Side-chain replacements in a minibinder against a CarD family regulator

The starting design was a 90-residue minibinder modelled against a CarD family transcriptional regulator from Actinomycetes, with its third strand lying along a strand of the target.

Target sequence: MKFSQGQTVVHPHHGPSTVIEITTRPVRGIPMTYLRLQVQGSALEIGVPLDRADDVGLRPLLDDEQRARLLAVLGGPGEAQEAAWSRRYKATQDRLRVGDLLVTAGVVRDLTRRLHAHGLSLGERDQLREARALLVAEASVALALPHEEAEHRLDEAILGRVATAS

Starting design: MVRIYVLYNPKGWSASFIVIKPGKKKQRAVSSPFGEAIKVLEKKGYNFSGYYRATIDLTEEEVKELVKELKDKEEKDILEDFIELYLKNN

Folding the sequences together gives this model.
């Protein structure tokens, strides 16, 4: 992936971030080039060695086609879930470990629908909270919406057009 | 204190080391695979197995001890530089 100052990239844990600087400096006698990332909506700045950016999983923001696919996944049919909570928790962990935003969207869809139909265990609530936060953060930046509005758009896609909030 | 976020992704494990100081609003971090650092922490009793992501908190001294144990030159150099820039500001 090529990087430019001012570009928005997504850190897989910390979410959308701006490349504020690309600098080379000696690190114990060896030149090392770093990306300086400002996490959007946060006081956190992250240094990433340029040569490790792909290994860390930095990626670009979704384009229009990818956003349409995201919404289609959220609105699409759910995947079959294990009946036993421990197997279901592990299956969810395995899906999240894929590290793909569309797979993560499927997890958020399935857990959100399960929450409304059956409820979630404590572990599943933690999984949903973490996965949902990343999805909302990226949607907020990609759609140029406040977090609350992005959250509503995702919920509308997942649960259908529920006219309870706007 | 240094907070470590450990994350699994398609490229393998990675971690972010984040300096958290009382009274400071700015937070500084370094993010890289840090595969050896994660393994050393596992040997010290931190459990990352089976988790999609994990968060642990280390004291500044625990981070310095971790770095002394590293044999991977790149990870060691990155974390020693991080310590010098952001932890040694006394």
């Amino acid at each position: 992936m090529k990087f430019s100052q001012g570009q928005t990239v997504v850190h897989p844990h910390h979410g959308p971030s701006t490349v504020i600087e690309i600098t080379t400096r000696p690190v114990r006698g060896i030149p090392m080039t770093y990306l300086r990332l400002q996490v959007q909506g946060s006081a956190l700045e992250i240094g990433v060695p340029l040569d490790r950016a792909d290994d860390v999983g930095l990626r670009p923001l979704l384009d229009d086609e990818q956003r349409a696919r995201l919404l289609a996944v959220l609105g699409g049919p759910g995947e079959a879930q294990e009946a036993a909570w421990s197997r279901r928790y592990k299956a969810t962990q395995d899906r999240l470990r894929v590290g793909d935003l569309l797979v993560t969207a499927g997890v958020v869809r399935d857990l959100t629908r399960r929450l409304h139909a059956h409820g979630l265990s404590l572990g599943e609530r933690d999984q949903l909270r973490e996965a949902r936060a990343l999805l909302v953060a990226e949607a907020s930046v990609a759609l140029a919406l406040p977090h609350e509005e992005a959250e509503h758009r995702l919920d509308e896609a997942i649960l259908g057009r529920v006219a309870t909030a706007s | 204190m240094v907070r470590i976020y450990v994350l699994y992704n398609p490229k393998g494990w990675s971690a972010s080391f984040i300096v958290i100081k009382p009274g400071k609003k700015k937070q500084r971090a370094v993010s890289s695979p840090f595969g050896e650092a994660i393994k050393v922490l596992e040997k010290k009793g931190y459990n990352f197995s089976g988790y999609y992501r994990a968060t642990i908190d280390l004291t500044e001294e625990e981070v310095k001890e971790l770095v002394k144990e590293l044999k991977d030159k790149e990870e060691k150099d990155i974390l020693e530089d991080f310590i010098e820039l952001y932890l040694k500001n006394n």

Binder Gln27, Ala29 and Ser31 made backbone hydrogen bonds to target Ala43, Glu45 and Gly47. Beside this pairing, the binder's sheet covered the target's His11 to His14 loop. The binder loop carrying Tyr51 and Tyr52 met the target helix around Arg97, and acidic residues on the binder's third helix formed salt bridges with target Arg25, Arg28 and Arg52. All structures and binding effects described here were computed, not measured. Each round was compared with the baseline, the best design up to that point.

Round 1. Glycine in place of Ala29, together with lysine in place of Tyr51, improved predicted binding. Binder Gly29 kept the backbone hydrogen bonds to target Glu45 and Gly47 but gave up alanine's packing on Ile46. Binder Lys51 only grazed the target helix, without the earlier backbone hydrogen bond to Arg97. These contacts did not explain the gain, and neither replacement could be credited alone. Both entered the baseline.

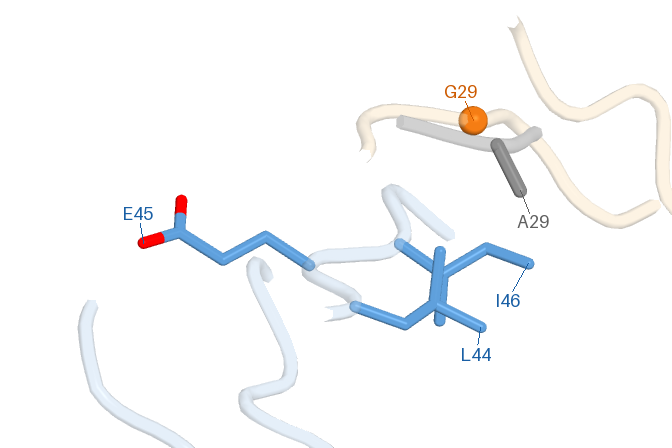
Glycine (orange) in place of binder Ala29 (gray), with target Leu44, Glu45 and Ile46 in blue. Throughout, dashed lines are the polar contacts of just the one model drawn; the discussion ignores those that don't recur across predictions.

Round 2. Glutamine in place of Leu85 was predicted to be neutral. Either side chain, on the binder's third helix, merely brushed target Arg25, suggesting that polarity mattered little at this edge of the interface. Leucine was retained.

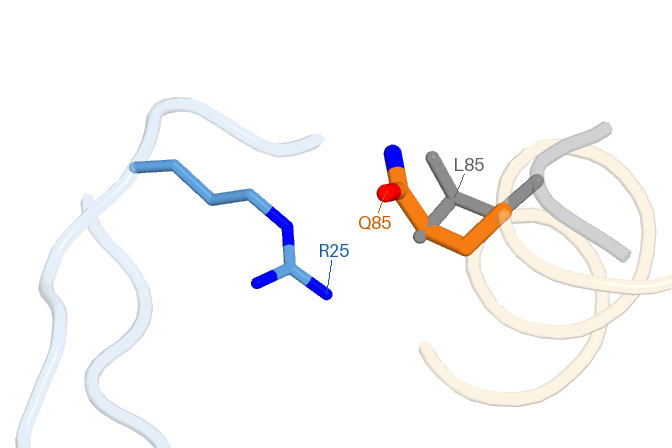
Glutamine in place of binder Leu85, with target Arg25.

Round 3. With glutamate in place of Asp77, predicted binding was unchanged. The aspartate, on the third helix, had formed a salt bridge with target Arg28. The longer acid instead packed against target Val27 and Gly29 and hydrogen-bonded to the target backbone at Gly29 and Ile30. One set of contacts apparently compensated for the other, and the baseline stood.

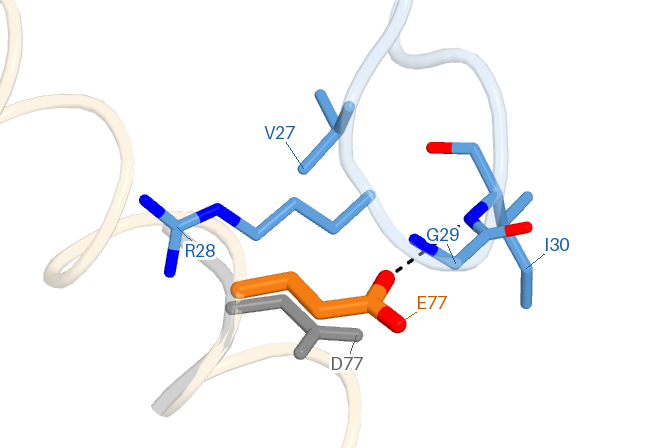
Glutamate in place of binder Asp77, with target Val27, Arg28, Gly29 and Ile30.

Round 4. Asparagine in place of Tyr5 and glutamate in place of Ile18 left the modelled interaction about as strong as before. On the first strand, Asn5 lost the ring's contact with target His14 but added a hydrogen bond to His13. On the second, Glu18 still rested on target Leu44 but no longer on Ile46. The new polar contact may have offset the lost packing. Neither replacement was kept.

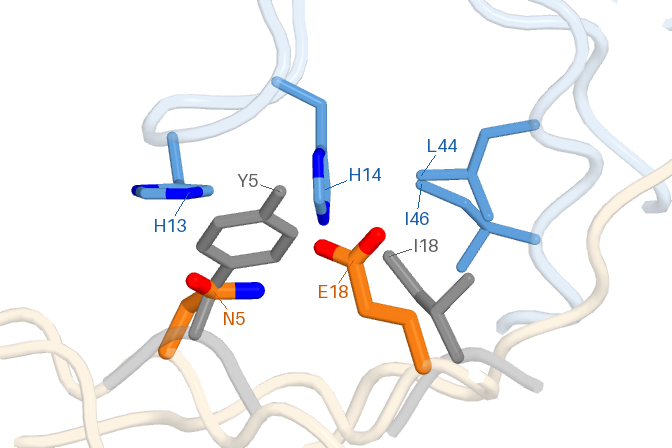
Asparagine and glutamate in place of binder Tyr5 and Ile18, with target His13, His14, Leu44 and Ile46.

Round 5. Leucine in place of Glu80 made no appreciable difference to predicted binding. This third-helix position still lay against target Arg28 but could no longer form a salt bridge with it. That charge pair seemed dispensable, perhaps because binder Asp77 engaged the same arginine. The baseline kept its glutamate.

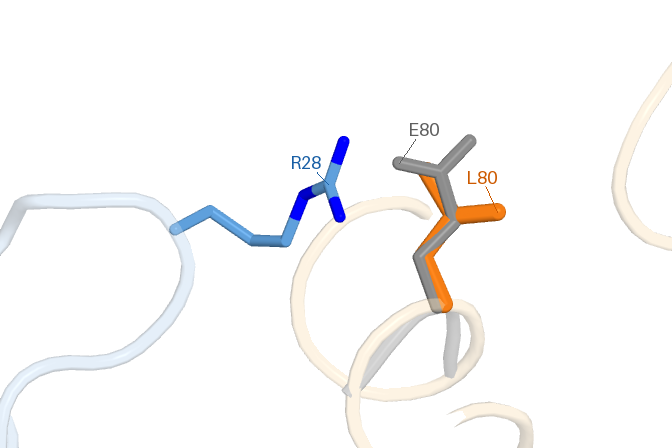
Leucine in place of binder Glu80, with target Arg28.

Round 6. Proline in place of Leu7, combined with glycine in place of binder Arg28, was predicted to be deleterious. Pro7 kept contact with target His13 but not Pro12, while Gly28 lost the arginine's packing and salt bridge with target Glu45. Both positions lay in strands, which proline and glycine tend to destabilize, so a less stable sheet may have added to the cost. The two effects were not separated, and the pair was discarded.

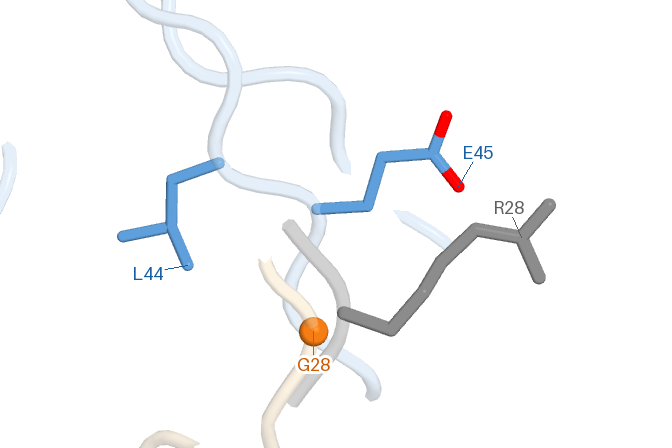
Glycine in place of binder Arg28, with target Leu44 and Glu45.

Round 7. With tryptophan in place of Pro10 and methionine in place of Ser16, the modelled interaction got weaker. In its loop, Trp10 traded packing on target Val98 for a backbone hydrogen bond. On the second strand, Met16 lost serine's hydrogen bond to target His14 and instead pressed against His11, His13, His14 and Ile46. The histidine cluster may prefer a small polar partner, although losing the rigid proline could also have been responsible. Neither was carried forward.

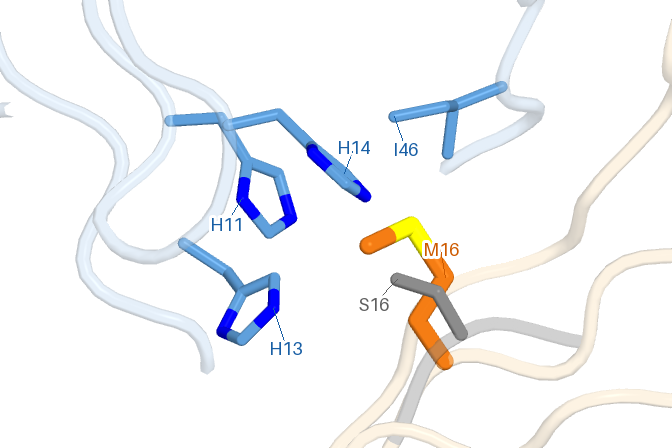
Methionine in place of binder Ser16, with target His11, His13, His14 and Ile46.

Round 8. Phenylalanine in place of Tyr5 left predicted binding unchanged. The ring sat against target His13 and His14 as before, implying that the tyrosine hydroxyl contributed little there. Tyrosine stayed in the baseline.

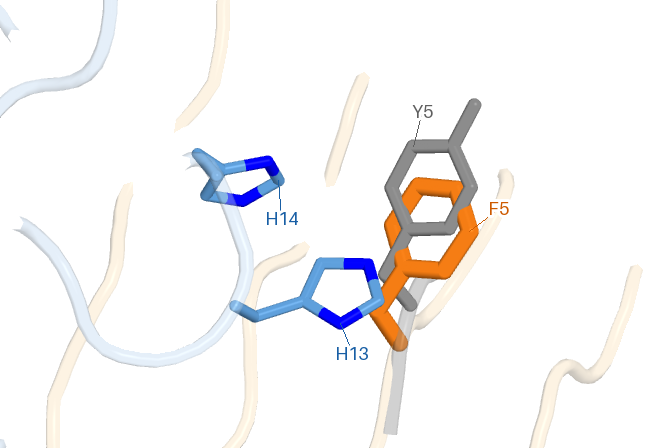
Phenylalanine in place of binder Tyr5, with target His13 and His14.

Round 9. Lysine in place of binder Gly29 greatly reduced predicted binding. The strand pairing persisted, and the lysine added packing against target His14, Leu44 and Ile46 and a hydrogen bond to His14. Meanwhile, binder Ser16 lost its packing on that histidine. A long, charged side chain was probably costly to fit into this partly hydrophobic space, whatever contacts it made. Glycine was retained.

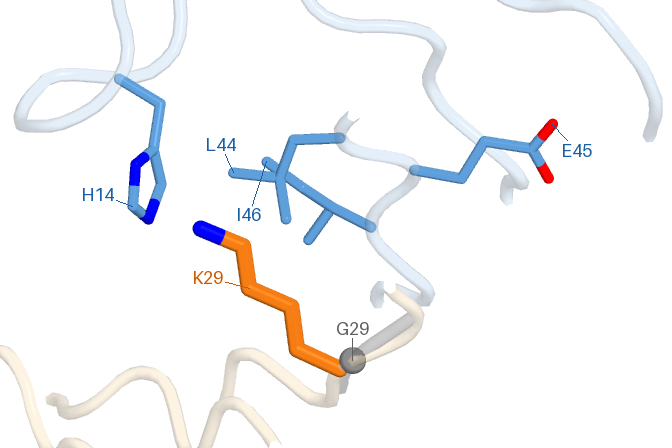
Lysine in place of binder Gly29, with target His14, Leu44, Glu45 and Ile46.

Round 10. Phenylalanine in place of Leu85 was neutral in the prediction. Leucine had only skimmed target Arg25, and the larger ring found no lasting contact at all. Some contacts of the binder's Asn9 to Lys11 loop shifted as well, with no evident net effect. The baseline stood.

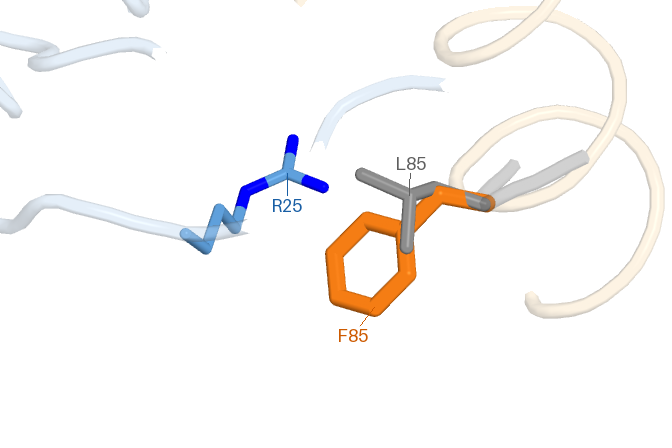
Phenylalanine in place of binder Leu85, with target Arg25.

Round 11. Isoleucine in place of binder Gly29 weakened the modelled interaction. The backbone hydrogen bonds survived and the branched side chain packed against target Leu44 and Ile46, but binder Ile18 lost its own contact with Leu44. Since a hydrophobic residue had now fared poorly here as well as a charged one, limited room was the likely common cause. The replacement was dropped.

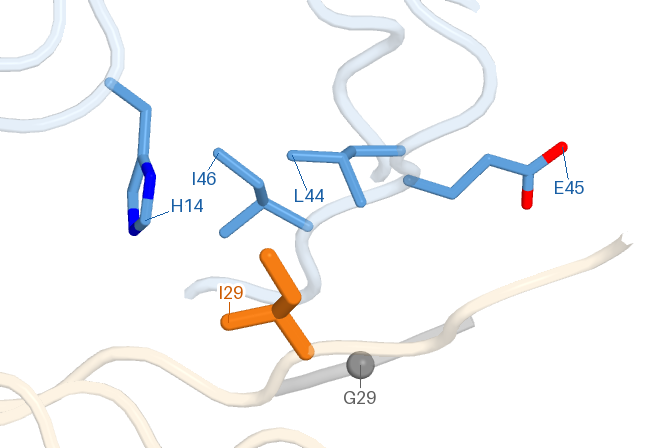
Isoleucine in place of binder Gly29, with target His14, Leu44, Glu45 and Ile46.

Round 12. Glycine in place of Asn9 was predicted to be beneficial. In the baseline, this loop asparagine had made only glancing contact with target Asp55, Val56 and Arg97, and glycine touched the target just as lightly. Nearby, binder Lys11 moved its packing from target Asp54 to Asp55, and binder Pro10 came away from target Val98. Glycine's backbone freedom may have let the loop settle more comfortably, though the contacts gave no clear explanation. Gly9 joined the baseline.

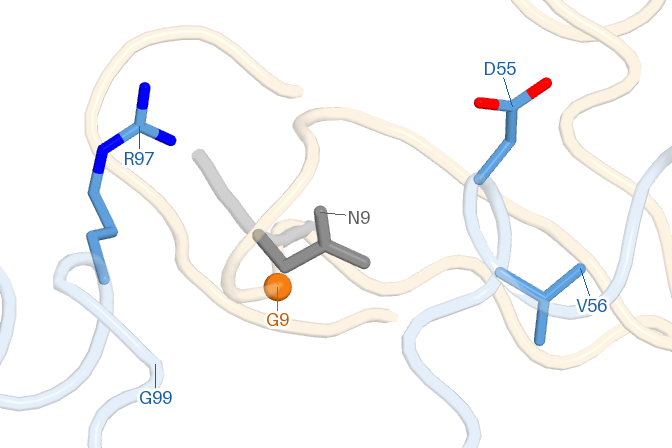
Glycine in place of binder Asn9, with target Asp55, Val56, Arg97 and Gly99.

Round 13. Phenylalanine in place of Tyr52, along with aspartate in place of Glu80, reduced predicted binding. The loop tyrosine had packed against target Gln93, Leu96 and Arg97 and hydrogen-bonded to Glu130, whereas phenylalanine only rested on Leu96 and Glu130. Binder Asp80 preserved the salt bridge to target Arg28. Among other shifts, binder Arg53 lost its hydrogen bond to target His13. A looser fit at position 52 was a plausible cause, but was not isolated. Both replacements were set aside.

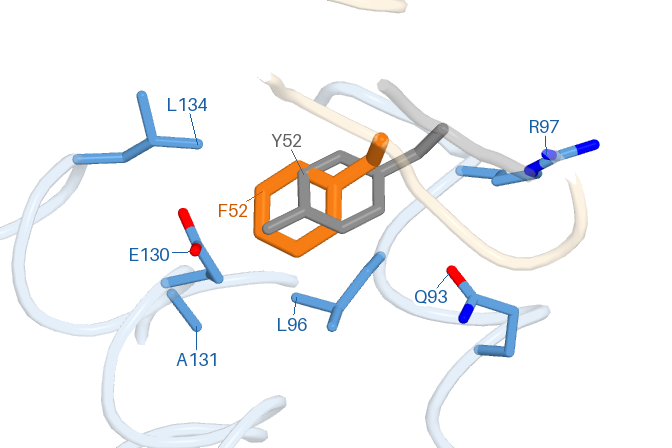
Phenylalanine in place of binder Tyr52, with target Gln93, Leu96, Arg97, Glu130, Ala131 and Leu134.

Round 14. With alanine in place of Ser32, the modelled interaction held steady. Both small side chains packed against target Pro49 from the third strand, so the hydroxyl appeared unnecessary. Serine remained.

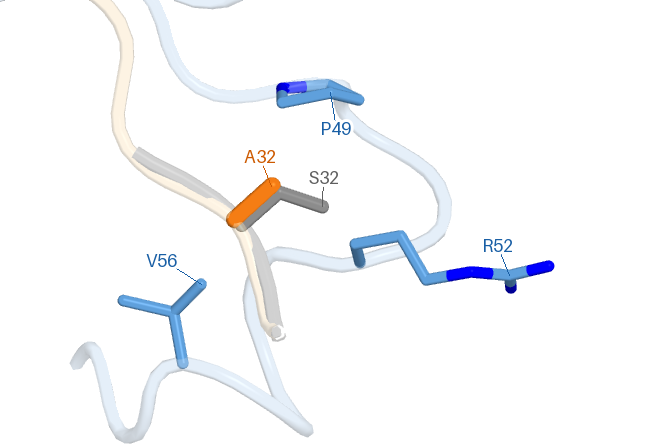
Alanine in place of binder Ser32, with target Pro49, Arg52 and Val56.

Round 15. Tryptophan in place of Tyr52 made the modelled interaction stronger. The indole kept the packing on target Leu96 and Arg97 and extended across Glu130, Ala131 and Leu134, giving up the Gln93 contact and the hydrogen bond to Glu130. Next to it, binder Arg53 gained a hydrogen bond to the backbone of target Pro12 and packing on His13. Broader coverage of nonpolar surface on the target helices probably outweighed the lost polar contact. Trp52 was carried into the baseline.

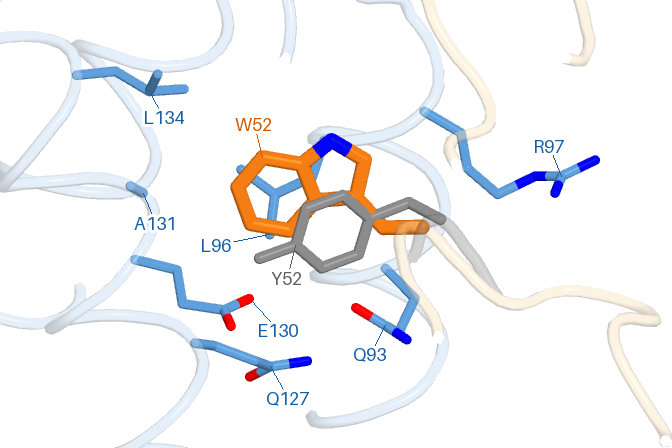
Tryptophan in place of binder Tyr52, with target Gln93, Leu96, Arg97, Gln127, Glu130, Ala131 and Leu134.

Round 16. Threonine in place of Val30 was predicted to be neutral. The third-strand valine had scarcely reached target Tyr34 and Gly47, while the similarly shaped threonine hydrogen-bonded to the Gly47 backbone. Binder Asp81 also gained a hydrogen bond to target Tyr34, and binder Lys11 lost one to target Asp54. The new bonds may only have repaid the cost of displacing water. Valine was kept.

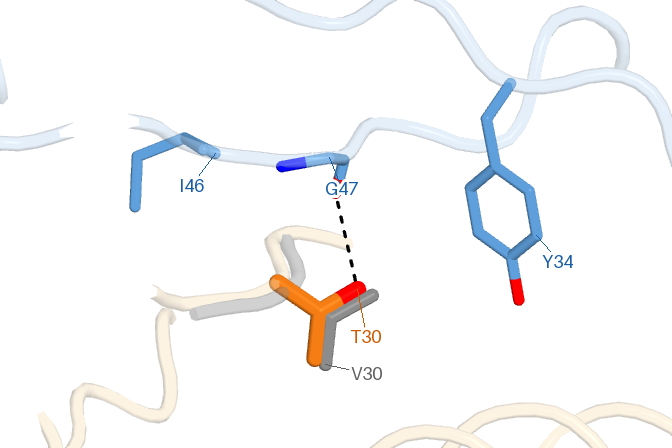
Threonine in place of binder Val30, with target Tyr34, Ile46 and Gly47.

Round 17. Phenylalanine in place of Tyr8 and leucine in place of Lys51 together left predicted binding unchanged. The first-strand ring still lay against target Arg97. Position 51 hydrogen-bonded to the same arginine in both baseline and variant, but through its backbone, which may explain why the side chain mattered little. Neither replacement was adopted.

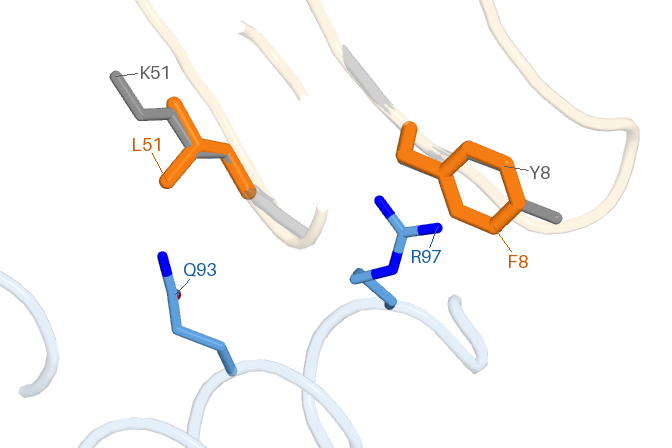
Leucine and phenylalanine in place of binder Lys51 and Tyr8, with target Gln93 and Arg97.

Round 18. Phenylalanine in place of Leu85, now on the baseline containing Gly9 and Trp52, was again predicted to be neutral. Here leucine packed against target Arg25 and the ring only grazed it, while binder Ile18 gained contact with target Ile46. The result was consistent with a peripheral role for position 85, and leucine stayed.

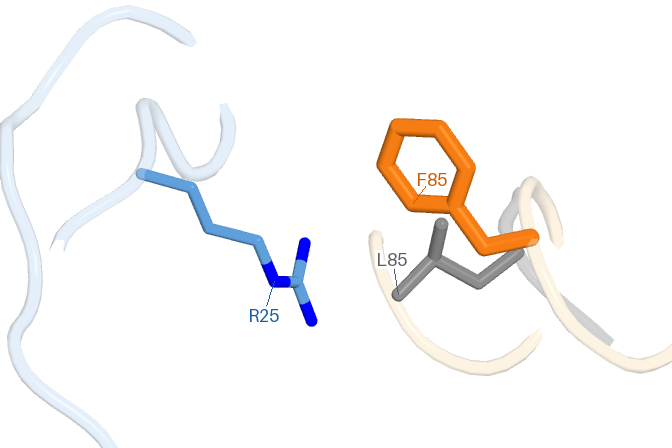
Phenylalanine in place of binder Leu85, shown with target Arg25.

The best design overall came from round 15. It carried glycine in place of Asn9, glycine in place of Ala29, lysine in place of Tyr51 and tryptophan in place of Tyr52. Its predicted binding was greatly improved over the start, and its interface was modelled with confidence.

Final design: MVRIYVLYGPKGWSASFIVIKPGKKKQRGVSSPFGEAIKVLEKKGYNFSGKWRATIDLTEEEVKELVKELKDKEEKDILEDFIELYLKNN

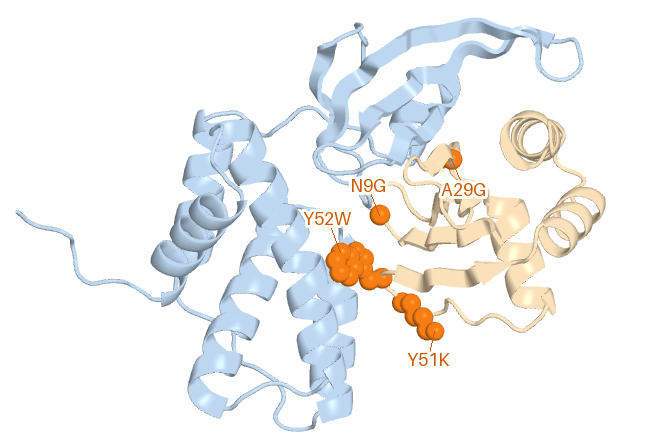
The whole final complex, with the target in pale blue, the binder in pale orange and the side chains that differ from the start as orange spheres.

The predictions favored a binder that paired its backbone at positions 27, 29 and 31 with the target's Ala43 to Gly47 stretch, with glycine at position 29. They also favored a large aromatic residue at position 52, where tryptophan spanned target Leu96 and Leu134, and glycine in the loop at position 9. The best design kept binder Leu7, Ser16 and Arg53 against the target's histidine loop and binder Arg28 against target Glu45, although their individual contributions were not established. Its acidic third helix faced the target's arginines, but single changes at binder positions 77, 80 and 85 were tolerated, as were those tried at 5, 8, 18, 30 and 32.

The predictions argued most clearly against bulk at binder position 29, above all lysine, even though it added contacts. With less certainty, because these replacements came in pairs, they disfavored proline at 7 with glycine at 28, large residues at 10 and 16, and phenylalanine at 52 with aspartate at 80. Overall, they favored an uncrowded strand pairing, with added bulk reserved for the surface of the target helices.